Designing a minibinder against a Ligilactobacillus minor capsid protein

A phenylalanine on one of the target's strands, with a tyrosine and a proline on a nearby loop, gave this site a distinctive patch of rings. The target was a minor capsid protein from Ligilactobacillus, possibly just one domain of it, and the binder was a helical protein of 94 residues. All structures and binding effects here were computed by a model, and none was measured.

Target sequence: MMPLVSRKLCKQSISLLKESAKKDRFGKSVTTTTGTEIKNVLVQEQTIYSGTNDNRQVTANAVAFLFDKISSPMPQLDRHSVGKKIEYHGQQWTITNLVTNYYPTNPNKVFSYEIEVL

Starting binder: MEERFMRFFERIRPRLTSKEGLEELEELKKEVKEMIKKGEAGPHLYSILMSAMMNGIPPRKALRFAKFLMKNEEFWRLFEEGNIEEIERLIEEN

Computed backbone of the complex, before any changes:
């Protein structure tokens, strides 16, 4: 059995939600939401805390792992993605943190993302 | 990093049904904590170790593979190329 990041492991899907705001002909803001489905994702439910012992707060209840060459399509994410939403199992989750891991041999190329959501 | 490793290990614990597997998990926890103190355990080790154990590799063997692959330039090149078959051969050779 191949012990590495395996396509067999990454059987789940998420949708990255994108909101666009446009004004209608009357000047009223109209928000539309579109989703981009990303296949071959590994989702792990785990509670993540931040802060000191006195002020610890839950900052995630799940992490979605995306891997280059496995997850498709591989999105471009950055700090501005925090606060945006994903959809998983029919529910919306808010991105609270993003970890970007680069190839050790190519520091300009993303190896994986860890999308922490609530 | 320590908290992420330990929470993963607790998630995987129910999948280990033998006494040997559970003993190996405790050994792995100790070794990972030591690696964290030395600055040798980061996101790459976490990703590879997590993948191996989620695929059913016993904890001791999973750590050995992860340490080898994390430092192996050919592994990262093959992964970047998407050549999973050659990665399998690399692991079988080691």
């Amino acid at each position: 059995m191949m012990p590495l990041v395996s396509r067999k492991l990454c059987k789940q899907s998420i949708s990255l939600l994108k909101e666009s705001a446009k004004k209608d002909r009357f000047g009223k803001s109209v928000t539309t939401t579109t989703g981009t489905e990303i296949k071959n994702v590994l989702v792990q439910e785990q509670t993540i805390y931040s802060g000191t012992n006195d002020n610890r707060q839950v900052t995630a209840n799940a992490v979605a792992f995306l891997f280059d060459k496995i997850s498709s399509p591989m999105p471009q994410l950055d700090r501005h993605s925090v606060g945006k939403k994903i959809e998983y199992h029919g529910q919306q989750w808010t991105i609270t943190n993003l970890v970007t891991n680069y190839y050790p041999t190519n520091p300009n190329k993303v190896f994986s993302y860890e999308i922490e959501v609530l | 990093m320590e908290e992420r490793f330990m929470r993963f290990f607790e998630r995987i614990r129910p999948r280990l049904t033998s006494k040997e597997g559970l003993e190996e998990l405790e050994e792995l926890k100790k070794e990972v904590k030591e690696m964290i103190k030395k600055g040798e355990a980061g996101p790459h080790l976490y990703s590879i170790l997590m993948s191996a154990m989620m695929n059913g590799i016993p904890p001791r063997k999973a750590l050995r593979f992860a340490k080898f692959l994390m430092k192996n330039e050919e592994f990262w090149r093959l992964f970047e190329e998407g050549n999973i078959e050659e990665i399998e051969r690399l692991i079988e050779e080691n």

That phenylalanine was target F111, and its neighbours were Y103 and P104. Binder helix 5 lay against this patch, helix 3 reached target L4, V5 and F65, and helix 1 offered arginines to target E45 and E114. Each design mutated the running best, initially the starting binder.

1. E80Q and G82S were made together. Binder E80, on helix 5, had a salt bridge to target K109, hydrogen-bonded to N106 and through the backbone to K69, and lay against Y103. G82, in a loop, only grazed target K69. The pair was predicted to impair binding and was dropped. The model could not place the binder with confidence. Losing the charge may have mattered, but either mutation could have been responsible.

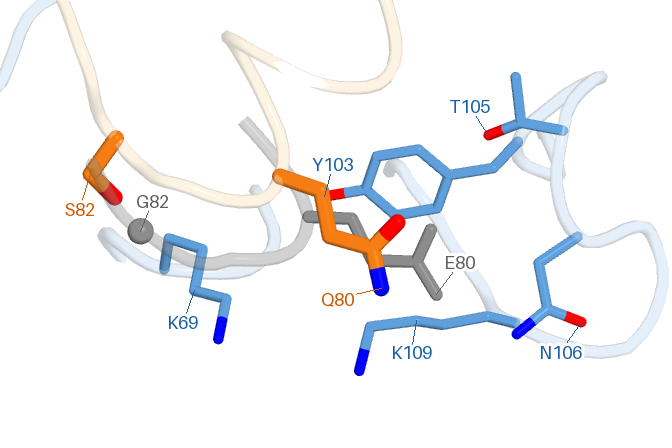
E80Q and G82S near target K69, N106 and K109, with old side chains gray, new ones orange and target residues blue. Throughout, dashed lines are the polar contacts of just the one model drawn; the discussion ignores those that don't recur across predictions.

2. S51Y and N55Q changed two helix 3 residues that hydrogen-bonded to the backbone of target L4, with S51 also touching L4 and V5. Predicted binding stayed about level, and the running best stood. Y51 lost its hydrogen bond but reached target F67 and F111, while Q55 kept its bond and touched L4, V5 and L9. Gains and losses may have cancelled.

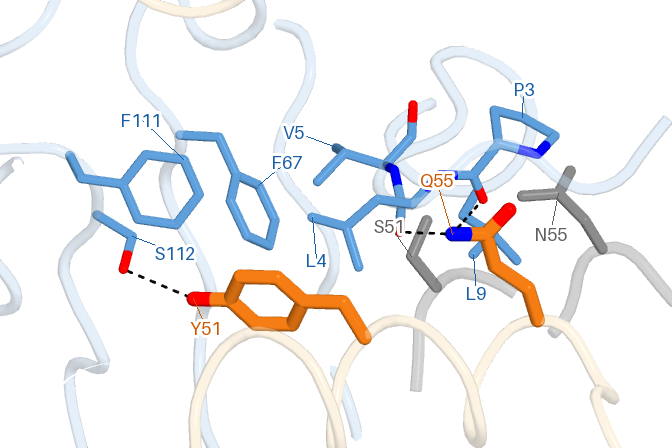
S51Y and N55Q with target L4, V5, L9, F67 and F111.

3. E80Q was tested alone, swapping the acid that paired with target K109 for an amide of similar size. By the model, this design was less likely to bind, and it was not kept. No reliable pose emerged. Glutamine can still hydrogen-bond, so the missing negative charge was the likeliest cause.

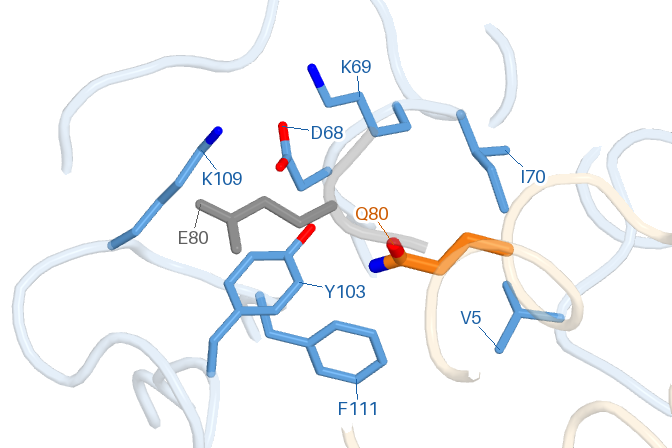
E80Q overlaid on the earlier pose, near target K69, Y103 and K109.

4. E80T put a short, branched residue where glutamate had reached target N106 and K109. This was predicted to impair binding, so E80 stayed. The binder's placement was again uncertain. Threonine has neither the charge nor the length of glutamate and suits helices less well, any of which could have contributed.

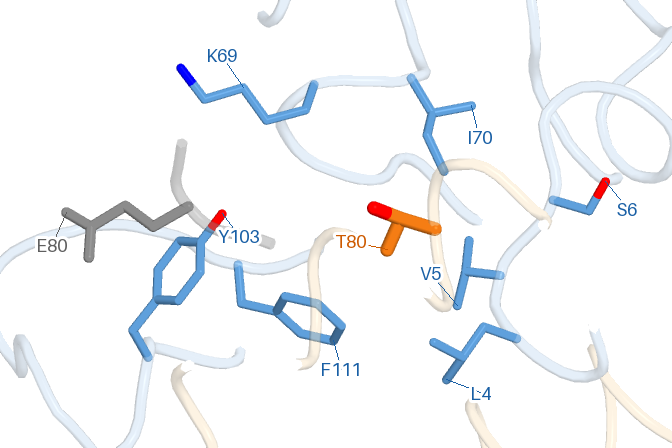
E80T overlaid on the earlier pose, near target K69, I70 and Y103.

5. S51K and E80Y replaced the serine beside target L4 and V5 and the glutamate paired with target K109. The model judged the result less likely to bind, and it was set aside. It had no dependable pose to inspect. Removing the acid could have sufficed, though a lysine among nonpolar side chains may have added a cost.

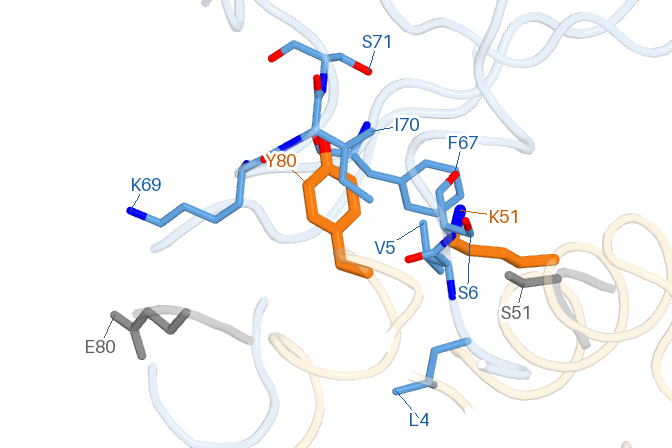
S51K and E80Y overlaid on the earlier pose, near target L4, V5 and K69.

6. W76K and F79Y altered two aromatic residues of helix 5. W76 had rested on target Y103, P104 and F111, and F79 on target V5, I70, Y103 and F111. Together they were predicted to impair binding and were discarded. The model settled on no clear arrangement. Both added polarity to a largely nonpolar contact, but their effects could not be separated.

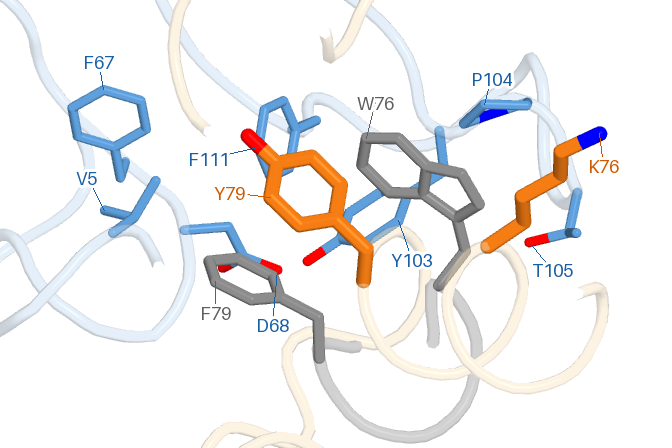
W76K and F79Y overlaid on the earlier pose, near target Y103, P104 and F111.

7. F75D and F79I also fell on helix 5. F75 had no consistent contact with the target, whereas F79 sat among target V5, I70, Y103 and F111. This design was less likely to bind, by the model, and went no further. Its pose was unresolved. Isoleucine may have filled the space poorly, or aspartate may have disturbed the binder's own packing.

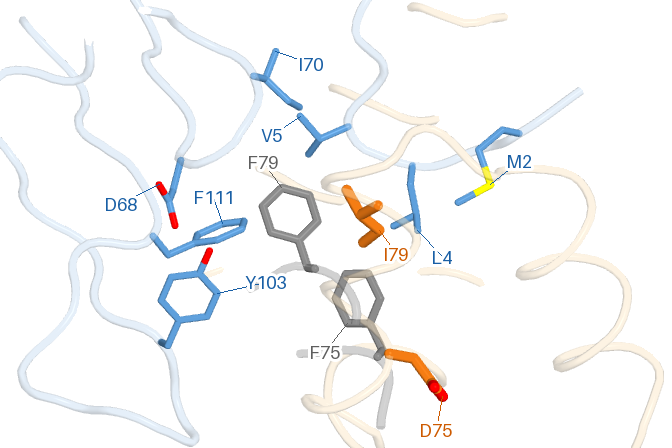
F75D and F79I overlaid on the earlier pose, near target V5, I70, Y103 and F111.

8. W76K by itself removed the indole that covered target Y103, P104 and F111. The mutation was predicted to impair binding, and tryptophan was retained. No trustworthy pose was found. A flexible, charged lysine probably could not replace a broad, flat surface against those rings.

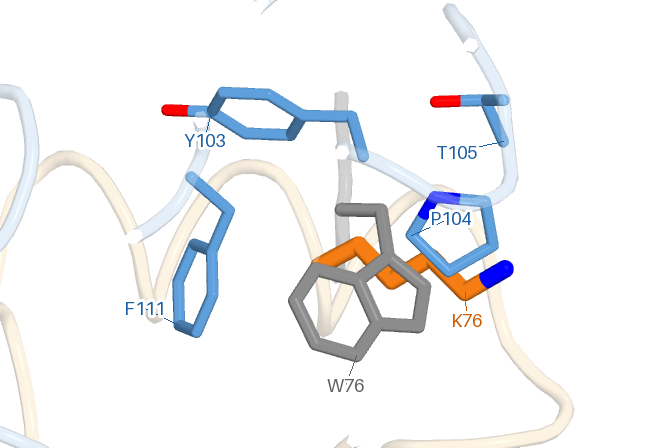
W76K overlaid on the earlier pose, near target Y103, P104 and F111.

9. S47I changed a helix 3 serine that only brushed target F67, N101, F111 and E114. By the model, the design was far more likely to bind, and it became the running best. I47 packed against both phenylalanines, and binder E80 gained packing with target N106. The larger, nonpolar side chain probably filled a gap over the two rings that serine had left open.

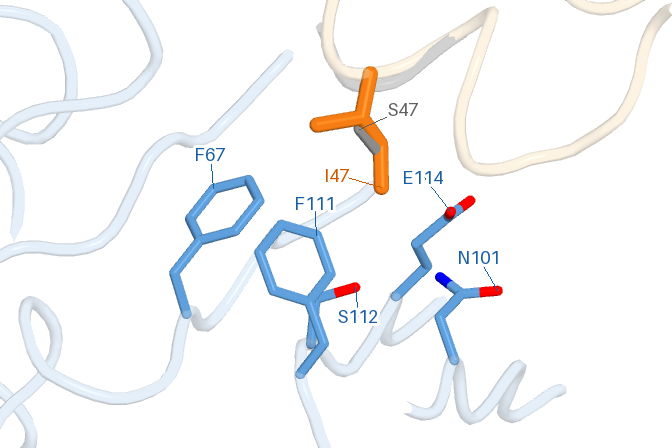
S47I with target F67, N101, F111 and E114.

10. Y46R and S51T were added on helix 3, where Y46 had leaned on target F65 and S51 on target L4 and V5. The pair was predicted to improve binding and was carried forward. R46 formed a salt bridge with target E114, while binder R4 switched from E114 to E116. T51 extended its packing to target L9, and binder I47 reached target N101. Giving each glutamate its own arginine may have helped, as may threonine's extra methyl group, but neither mutation was tested alone.

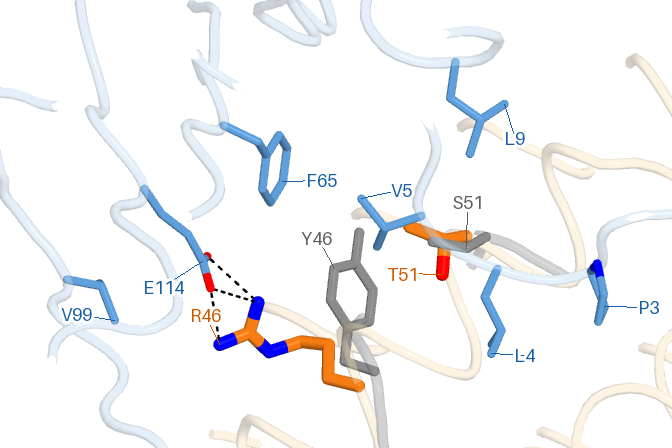
Y46R and S51T with target L4, V5, L9, F65 and E114.

11. R4L and W76R replaced the helix 1 arginine paired with target E116 and the tryptophan on target Y103, P104, T105 and F111. The design was far less likely to bind, by the model, and was rejected. The binder shifted, leaving its L4 scarcely touching target V99 and its R76 scarcely touching target P104. Binder I47 also left target F67. Losing a salt bridge and an aromatic anchor together probably loosened the fit.

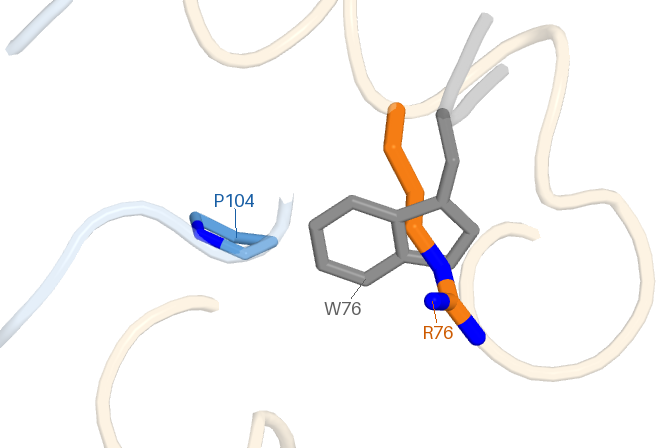
W76R near target P104, with the old binder overlaid on the new pose.

12. H44N changed a helix 3 histidine that hydrogen-bonded to the backbone of target Y102 and lay against P104. It was predicted to impair binding severely, so H44 remained. N44 kept the hydrogen bond but touched target F111 instead of P104. Further along the helix, binder T51 lost its packing on target L4, and binder N55 its bond to that residue's backbone. The histidine ring may have helped seat the whole helix, though the contacts did not fully explain so large an effect.

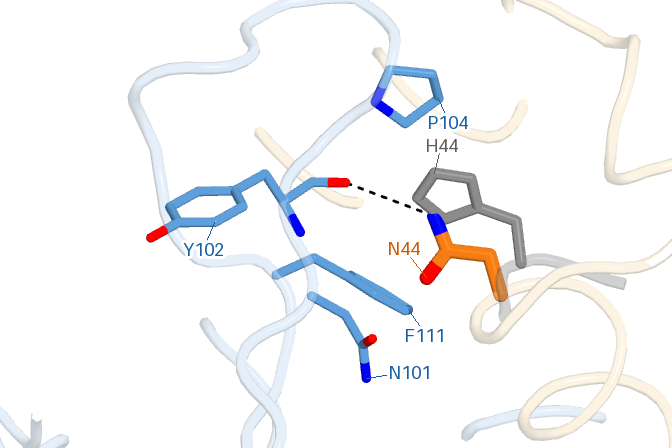
H44N with target N101, Y102, P104 and F111.

13. M54L and N55Q altered adjacent helix 3 residues. M54 had touched target L9 and L42, while N55 hydrogen-bonded to the backbone of target M2, P3 and L4 and touched P3 and L9. The model found this design more likely to bind, making it the running best. L54 packed on target L9 and Q44, and Q55 kept only the L4 bond and the L9 contact. Binder E88 gained contact with target P3. Leucine may have fitted more snugly than flexible methionine, but the contacts gave no clear explanation, and neither mutation could claim the credit alone.

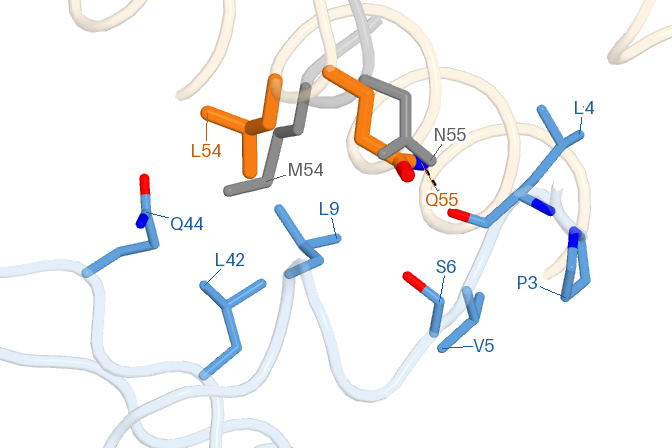
M54L and N55Q with target P3, L4, L9, L42 and Q44.

14. H44N and E80D were combined. H44 had engaged target Y102 and P104, and E80 target K69, Y103, N106 and K109. A large loss of binding was predicted, and both were dropped. In a shifted pose, N44 touched target P104 without bonding to Y102, and D80 reached only target T105. Aspartate kept the charge but may have been too short, although H44N had already been very costly on its own.

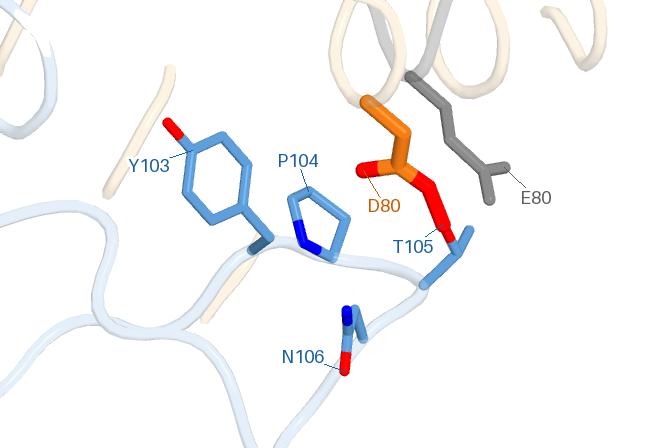
E80D near target Y103, T105 and N106, with the old binder overlaid on the new pose.

15. F65M and W76L changed the binder's own F65, a helix 4 residue with no lasting target contact, and the tryptophan on the target's ring patch. This design was much less likely to bind, by the model, and was not adopted. The binder moved, and neither new residue held a contact. Binder H44 lost its bond to target Y102, and I47 left target F67. Leucine, though nonpolar, was perhaps too small, but F65M could also have changed the binder's internal packing.

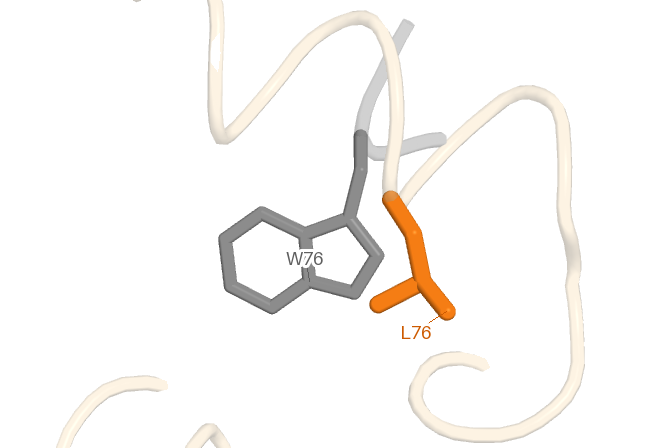
W76L with the old binder overlaid on the new pose, and no target residue near enough to draw.

16. R4Y and E80D replaced the arginine bridging to target E116 and the glutamate contacting target K69, Y103, N106 and K109. They were predicted to impair binding sharply, leaving the running best unchanged. Y4 rested on target V99, with no salt bridge. D80 kept the backbone bond to target K69 but otherwise engaged T105. The lost charge pair, the shorter acid or both could have been responsible.

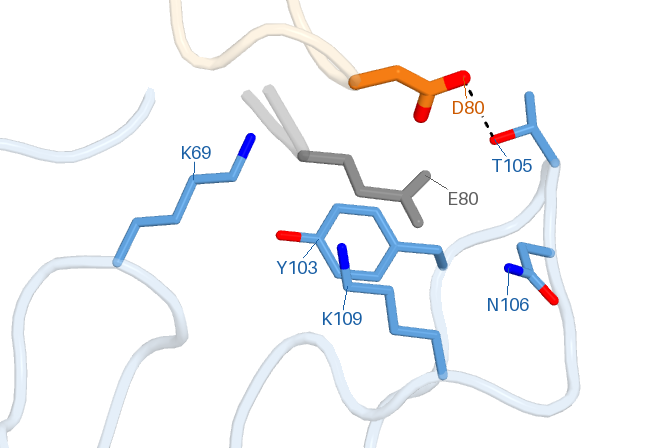
E80D with target K69, Y103, T105, N106 and K109.

The best overall was design 13, carrying Y46R, S47I, S51T, M54L and N55Q, all on helix 3. It had a confidently modelled interface and was predicted to be far more likely to bind than the starting binder.

Final binder: MEERFMRFFERIRPRLTSKEGLEELEELKKEVKEMIKKGEAGPHLRIILMTAMLQGIPPRKALRFAKFLMKNEEFWRLFEEGNIEEIERLIEEN

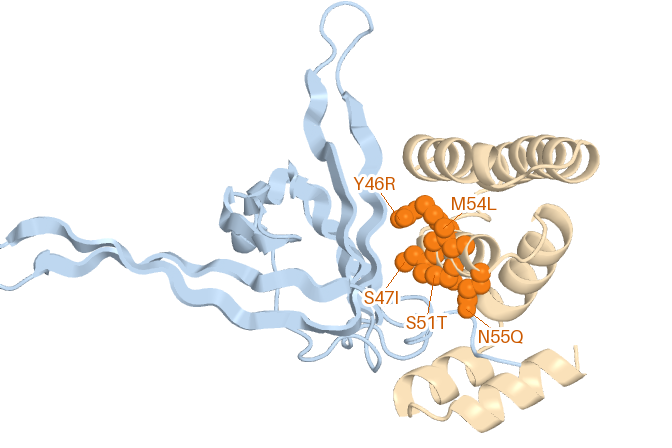
The final complex, with the target pale blue, the binder pale orange and side chains that differ from the start as orange spheres.

The predictions favored covering this target's aromatic surface with well-fitted nonpolar side chains. The clearest gain came from isoleucine at binder position 47, over target F67 and F111. Beside it, they favored tryptophan at 76 on target Y103, P104 and F111, histidine at 44 against target Y102 and P104, and glutamate at 80 near target N106 and K109. Phenylalanine at 79 also belonged to this patch, though it was only ever changed alongside another residue.

Around that centre, on evidence from paired mutations, the predictions favored arginines at binder positions 4 and 46 for target E116 and E114, threonine at 51 and leucine at 54 near target L9, and an amide at 55 bonding to the backbone of target L4. They argued against trading the rings at 44 and 76 for smaller or flexible side chains, and against neutralizing, or probably shortening, the acid at 80.